Side-chain changes in a minibinder for dynein light chain

Target, dynein light chain: MSQSSGNPVLKASDISDDMKEDVFAISLDAIEKCQLERDIAASIKKHLDVKYGKTWHVIVGKNFGSYVTHEKGHFMYFYVGPLAFLVFKTA

Starting binder: GPIDSFYMLDKDGDLIEYYVLRARRLSENRYLLLLRSEDGKYVEAIVEQSKNDRHGGIVLDLKPVNV

Every structure and binding outcome here is a prediction, with no laboratory measurement behind it.

1. Problem: Binder Phe6, in the first strand, lies against target Gly65, Ser66 and Tyr67, while Leu60, in the binder's fifth strand, makes no consistent contact. What does Phe6Ser + Leu60Ser do? Solution: Predicted binding is greatly reduced, and no reliable bound arrangement emerges. Removing two hydrophobic side chains may cost interface packing or fold stability, but their effects cannot be separated.

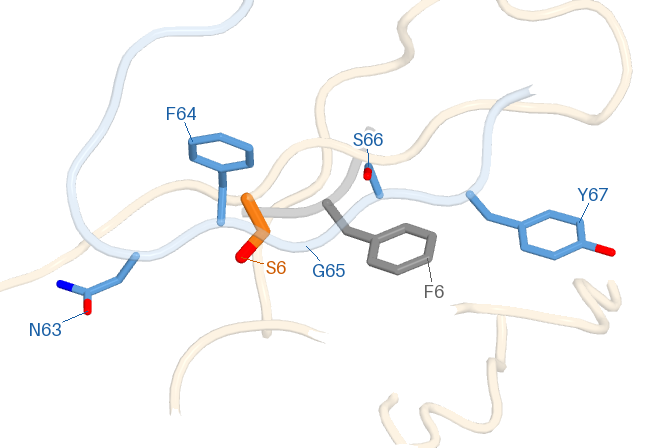
Phe6Ser is overlaid on the starting pose near target Gly65, Ser66 and Tyr67, with the old side chain gray, the new one orange and target residues blue. In every panel, a dashed line is a polar contact in that particular model; a bond that most other predictions lack is treated as absent in the text.

2. Problem: Binder Arg54 sits in a loop without a lasting target contact. Does reversing its charge with Arg54Asp matter? Solution: Predicted binding is essentially unchanged, and the parent sequence stays. Asp54 is likewise unengaged. Binder Asp53 gains a hydrogen bond to target Tyr79, while binder Met8 leaves target Tyr67, perhaps an even trade.

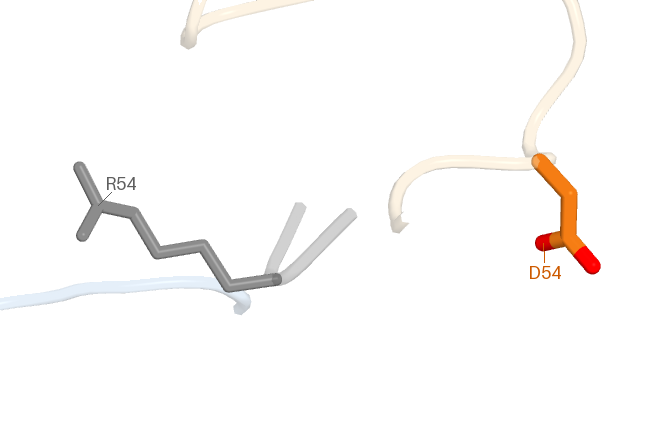
Arg54Asp is shown with no target residue close enough to draw.

3. Problem: Next to Arg54, binder His55 rests on target Tyr77. How does Arg54Glu + His55Ser fare? Solution: The pair is strongly disfavored by the calculation, which cannot place the binder with confidence. Since position 54 tolerates an acid in step 2, losing the histidine ring is the likelier cause, though it is not tested alone.

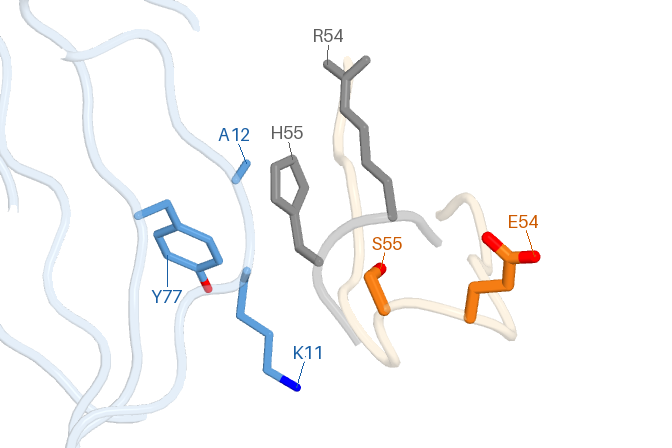
Arg54Glu + His55Ser is overlaid on the parent pose beside target Lys11, Ala12 and Tyr77.

4. Problem: Gly56, in that binder loop, only grazes target Tyr79, and binder Ile58, in the fifth strand, has no regular target partner. What follows from Gly56Ile + Ile58Lys? Solution: Predicted binding is greatly improved, and this becomes the parent sequence. Ile56 packs against target Tyr77 and Leu86, and Lys58 against target Tyr67. Binder Leu9 and Asp53 now reach target His57 and Tyr77, respectively, and binder Arg54 hydrogen-bonds to the target Lys62 backbone. Covering a hydrophobic patch with isoleucine plausibly helps, but the credit belongs to the pair.

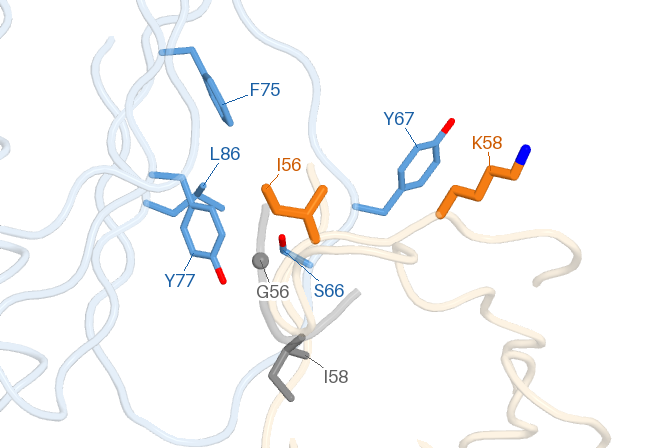
Gly56Ile + Ile58Lys appears with target Ser66, Tyr67, Phe75, Tyr77 and Leu86.

5. Problem: Binder loop residue Asp4 shares a backbone hydrogen bond with target Asn63. What happens when Asp4Glu lengthens the side chain by one carbon? Solution: The variant is predicted to bind much worse. The backbone bond survives, and binder Leu9 loses target His57, which hardly explains so large an effect.

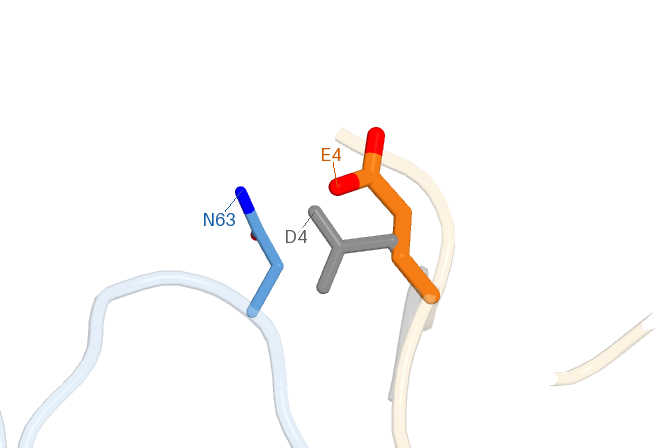
Asp4Glu is shown beside target Asn63.

6. Problem: Binder Arg54 now bonds to the backbone of target Lys62. What does Arg54Asp do in this setting? Solution: Predicted binding stays about level, so the change is not kept. Asp54 gives up that bond and merely brushes target Phe64, Tyr77 and Tyr79, suggesting that the arginine contributes little.

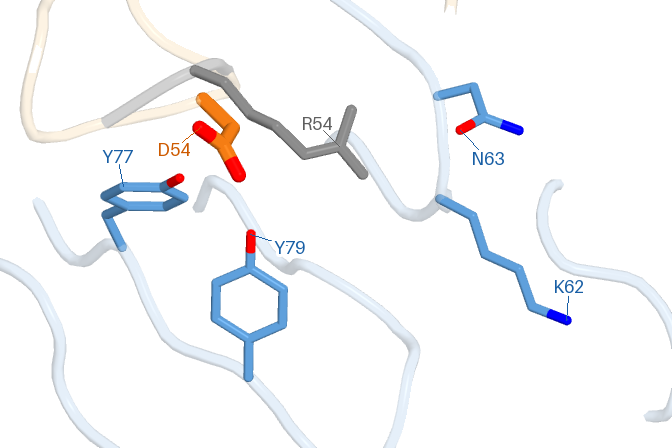
Arg54Asp appears among target Lys62, Asn63, Tyr77 and Tyr79.

7. Problem: Binder Phe6 covers target Gly65 through Tyr67, whereas Glu38, in a binder loop, has no stable contact. What comes of Phe6Asp + Glu38Asp? Solution: The result is far inferior by the score, with no dependable docking. A charge placed against the target strand may be costly to desolvate, although Glu38Asp could contribute.

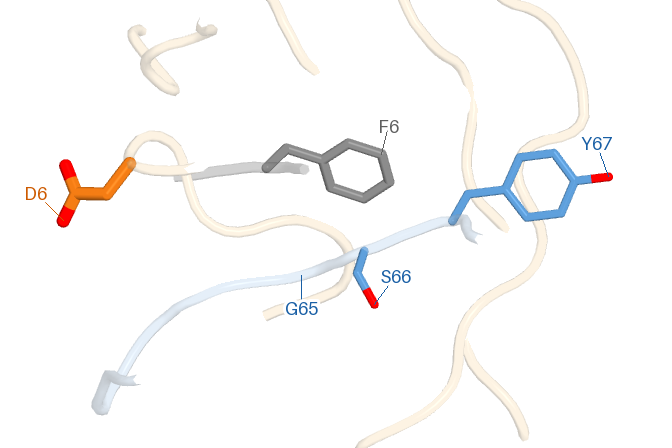
Phe6Asp is overlaid on the parent pose by target Gly65, Ser66 and Tyr67.

8. Problem: Binder Asp4 meets target Asn63 through its backbone. How does the small, neutral replacement Asp4Ser compare? Solution: Predicted binding is sharply reduced. Ser4 keeps the backbone bond and adds another to the target Asn63 backbone. However, binder Leu9 loses target His57, and binder His55 loses hydrogen bonds to target Tyr77 and the Lys62 backbone. Together with step 5, this suggests that both the length and the charge of aspartate matter.

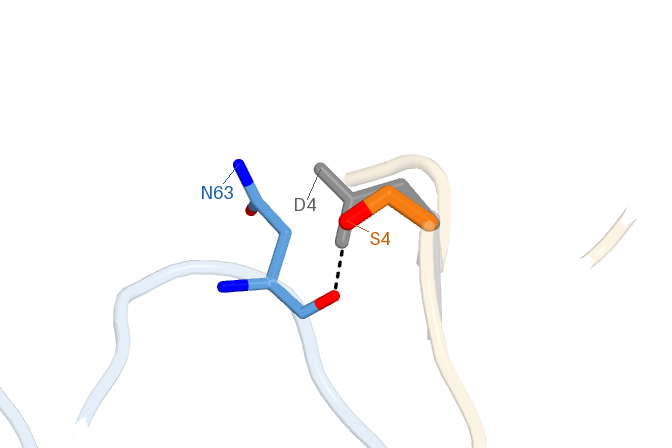
Asp4Ser is shown next to target Asn63.

9. Problem: Binder loop residue Ile3 touches target Phe64, and binder Phe6 still spans target Gly65 through Tyr67. What is the effect of Ile3Tyr + Phe6Ser? Solution: The calculation has no clear preference, and the parent sequence stays. Tyr3 spreads over target Asn63, Phe64 and Gly65, while Ser6 retains only target Tyr67. Binder Asp4 and Tyr7 add contacts with target Asn63 and Ser66, respectively, but binder His55 loses the same bonds as in step 8. The new ring may compensate for the one removed.

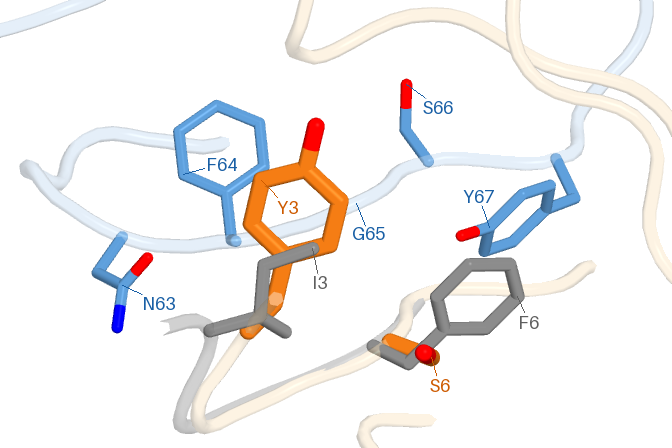
Ile3Tyr + Phe6Ser appears along target Asn63 through Tyr67.

10. Problem: Binder Gly57, in the fifth strand, pairs its backbone with target Ser66. What does adding a ring through Gly57Tyr do? Solution: The variant is predicted to bind better and becomes the parent sequence. Tyr57 preserves the backbone bond and lies against target Gly65. Having no side chain, that glycine probably leaves a flat surface for the ring to cover.

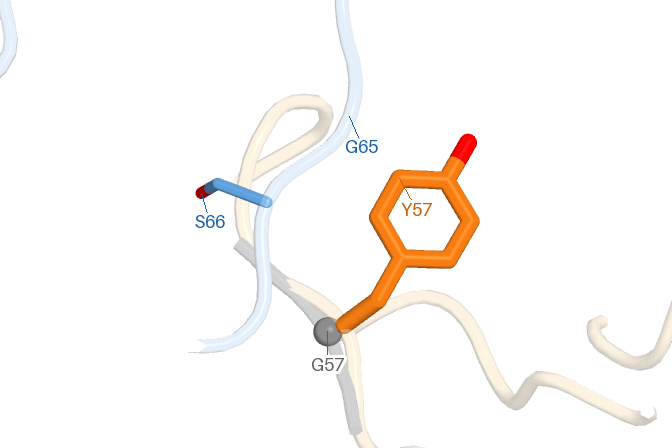
Gly57Tyr is shown with target Gly65 and Ser66.

11. Problem: Binder Phe6 lies along the target strand, and its neighbor Tyr7 touches target Ile59 and Phe64 while making backbone bonds to Gly65 and Tyr67. How does Phe6Gln + Tyr7Gln fare? Solution: It is heavily disfavored by the calculation, and the binder's placement is uncertain. Glutamine can make the same backbone bonds, so losing both aromatic surfaces is the likely problem.

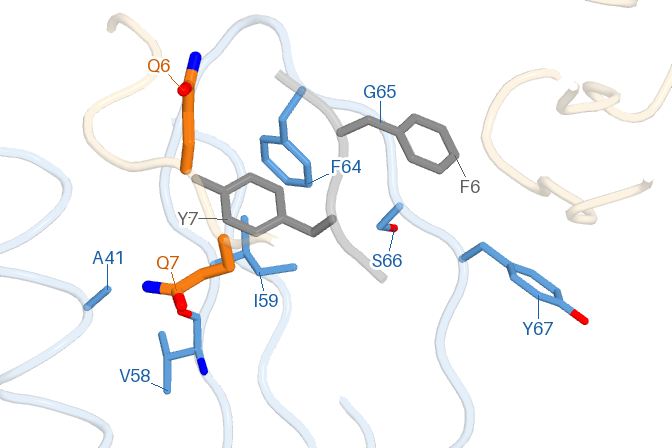
Phe6Gln + Tyr7Gln is overlaid on the parent pose near target Ile59 and Phe64 through Tyr67.

12. Problem: Binder Leu15, in the second strand, contacts target His57 and Ile59. What happens with Leu15Tyr? Solution: The modelled interface deteriorates markedly, and the binder shifts. Tyr15 meets target His57, Val68 and Phe88 and hydrogen-bonds to the Thr69 backbone, while binder Leu9 loses its hold on those same side chains. The larger ring apparently displaces a well-seated leucine.

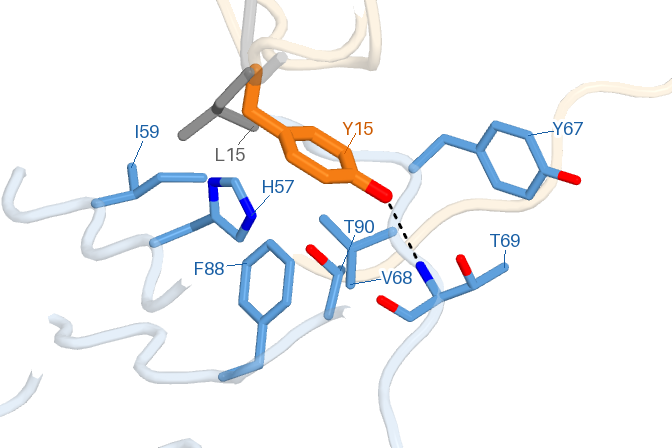
Leu15Tyr appears among target His57, Ile59, Val68, Thr69 and Phe88.

13. Problem: Binder Leu9, in the first strand, nestles against target His57, Val68 and Phe88. Binder His55 now sits among target Phe64, Tyr77, Tyr79 and Ala84, hydrogen-bonding to both tyrosines, the Lys62 backbone and, through its own backbone, Ser66. What does Leu9Asp + His55Tyr do? Solution: Predicted binding falls steeply, and no trustworthy complex results. A charge on a hydrophobic patch, an oversized ring in the pocket, or both could be responsible.

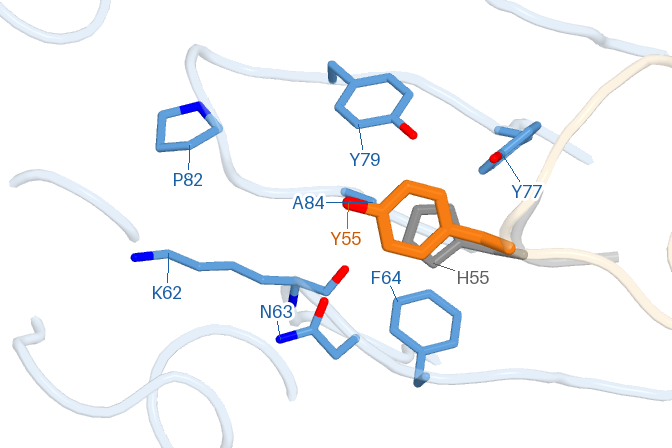
His55Tyr is overlaid on the parent pose among target Lys62, Phe64, Tyr77, Tyr79 and Ala84.

14. Problem: Binder Asp4 pairs with target Asn63, and binder Gly13, in the second strand, skims target His57 and Thr90. What follows from Asp4Tyr + Gly13Gln? Solution: The variant is much inferior by the score and has no well-defined bound position. This fits the earlier sensitivity of Asp4, though crowding at position 13 is also possible.

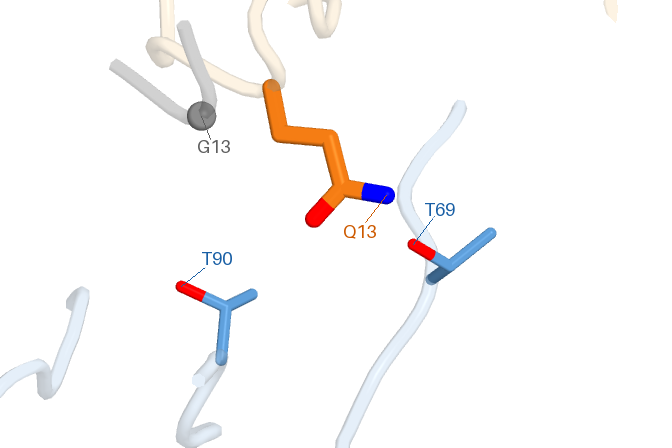
Gly13Gln is overlaid on the parent pose near target Thr69 and Thr90.

15. Problem: Binder His55 both packs and hydrogen-bonds in its aromatic pocket, while binder Val59, in the fifth strand, touches target Tyr67. How does His55Phe + Val59Leu compare? Solution: It is predicted to bind far worse. Phe55 keeps the pocket packing and the bonds to target Ser66 but loses those to target Lys62, Tyr77 and Tyr79. Leu59 still touches target Tyr67, binder Ile56 leaves target Tyr77, and binder Arg54 gains a bond to target Tyr79. The missing ring nitrogens probably matter, although Val59Leu may share responsibility.

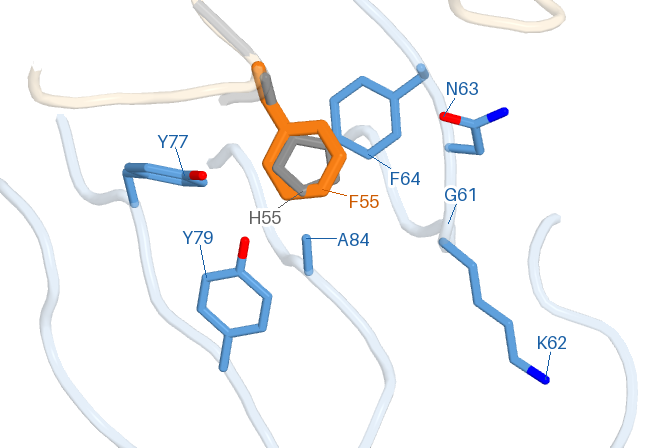
His55Phe is shown with target Lys62, Phe64, Tyr77, Tyr79 and Ala84.

16. Problem: Binder Leu9 occupies the patch formed by target His57, Val68 and Phe88. What does Leu9Met do there? Solution: The modelled interface deteriorates severely, and the binder docks differently. Met9 lies against target Lys62 and Phe64, making a backbone bond to the latter. The original patch may need leucine's branched shape as well as its hydrophobicity.

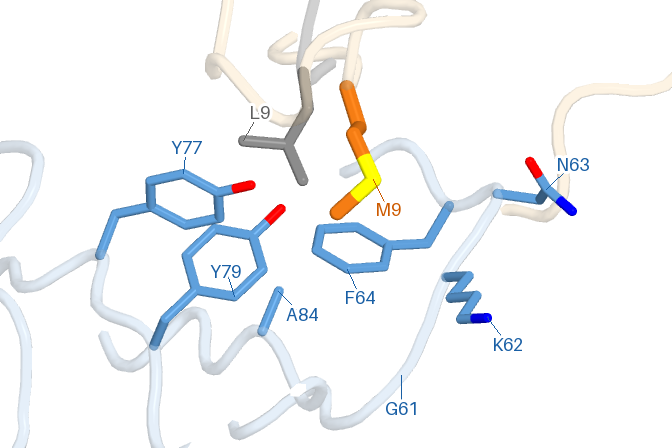
Leu9Met is shown in the variant's pose, with the parent overlaid, near target Lys62, Asn63 and Phe64.

17. Problem: Binder loop residue Asp53 leans on target Tyr77. What is the effect of Asp53Pro? Solution: Predicted binding is greatly reduced, with no convincing placement. Proline restricts the backbone and removes an amide hydrogen, which may distort the binder loop that presents His55 and Ile56.

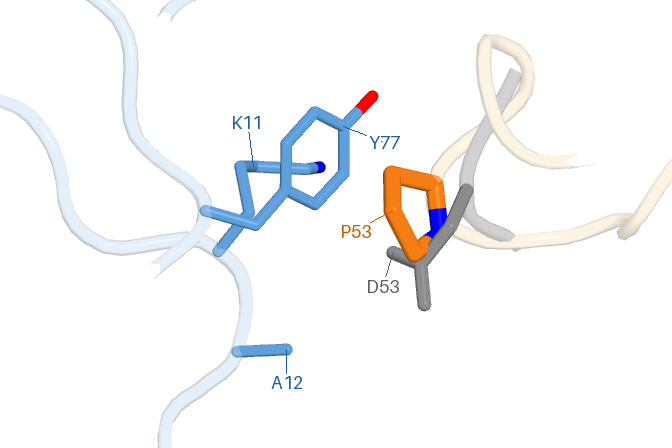
Asp53Pro is overlaid on the parent pose beside target Lys11, Ala12 and Tyr77.

The best design carries Gly56Ile + Gly57Tyr + Ile58Lys, has a confidently modelled interface and is predicted to bind far better than the start: GPIDSFYMLDKDGDLIEYYVLRARRLSENRYLLLLRSEDGKYVEAIVEQSKNDRHIYKVLDLKPVNV

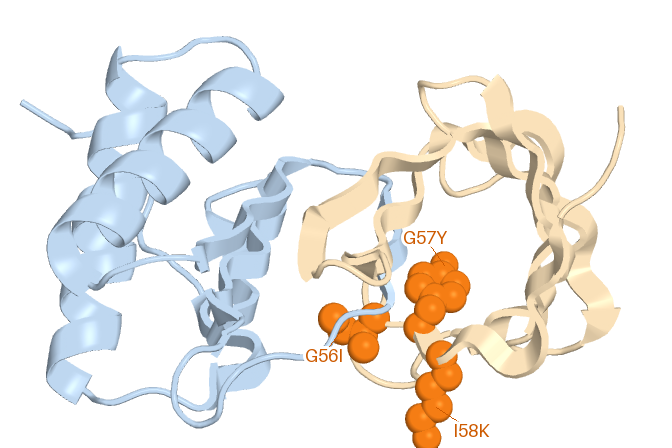
The final complex shows the target in pale blue and the binder in pale orange, with side chains that differ from the start as orange spheres.

The predictions favor a binder that makes backbone hydrogen bonds along target Asn63 through Tyr67, using binder positions 4, 5, 7, 55 and 57, and covers that stretch with aromatic rings. Binder Phe6, Tyr7 and Tyr57 supply this cover, although serine at position 6 is tolerated alongside Tyr3. Aspartate is preferred at binder position 4, for reasons the contacts leave unclear.

Around that stretch, the calculation favors branched hydrophobic side chains: binder Leu9 on target His57, Val68 and Phe88, binder Leu15 on target His57 and Ile59, and binder Ile56, introduced together with Lys58, on target Tyr77 and Leu86. The pocket lined by target Phe64, Tyr77, Tyr79 and Ala84 appears to suit binder His55, a ring that both packs and hydrogen-bonds. Binder position 54 accepts either charge.

The predictions argue against methionine at binder position 9, tyrosine at 15, proline at 53 and replacing Asp4. Less directly, since the evidence comes from paired changes, they also disfavor aspartate at 6 or 9, removing both rings at 6 and 7, and replacing His55.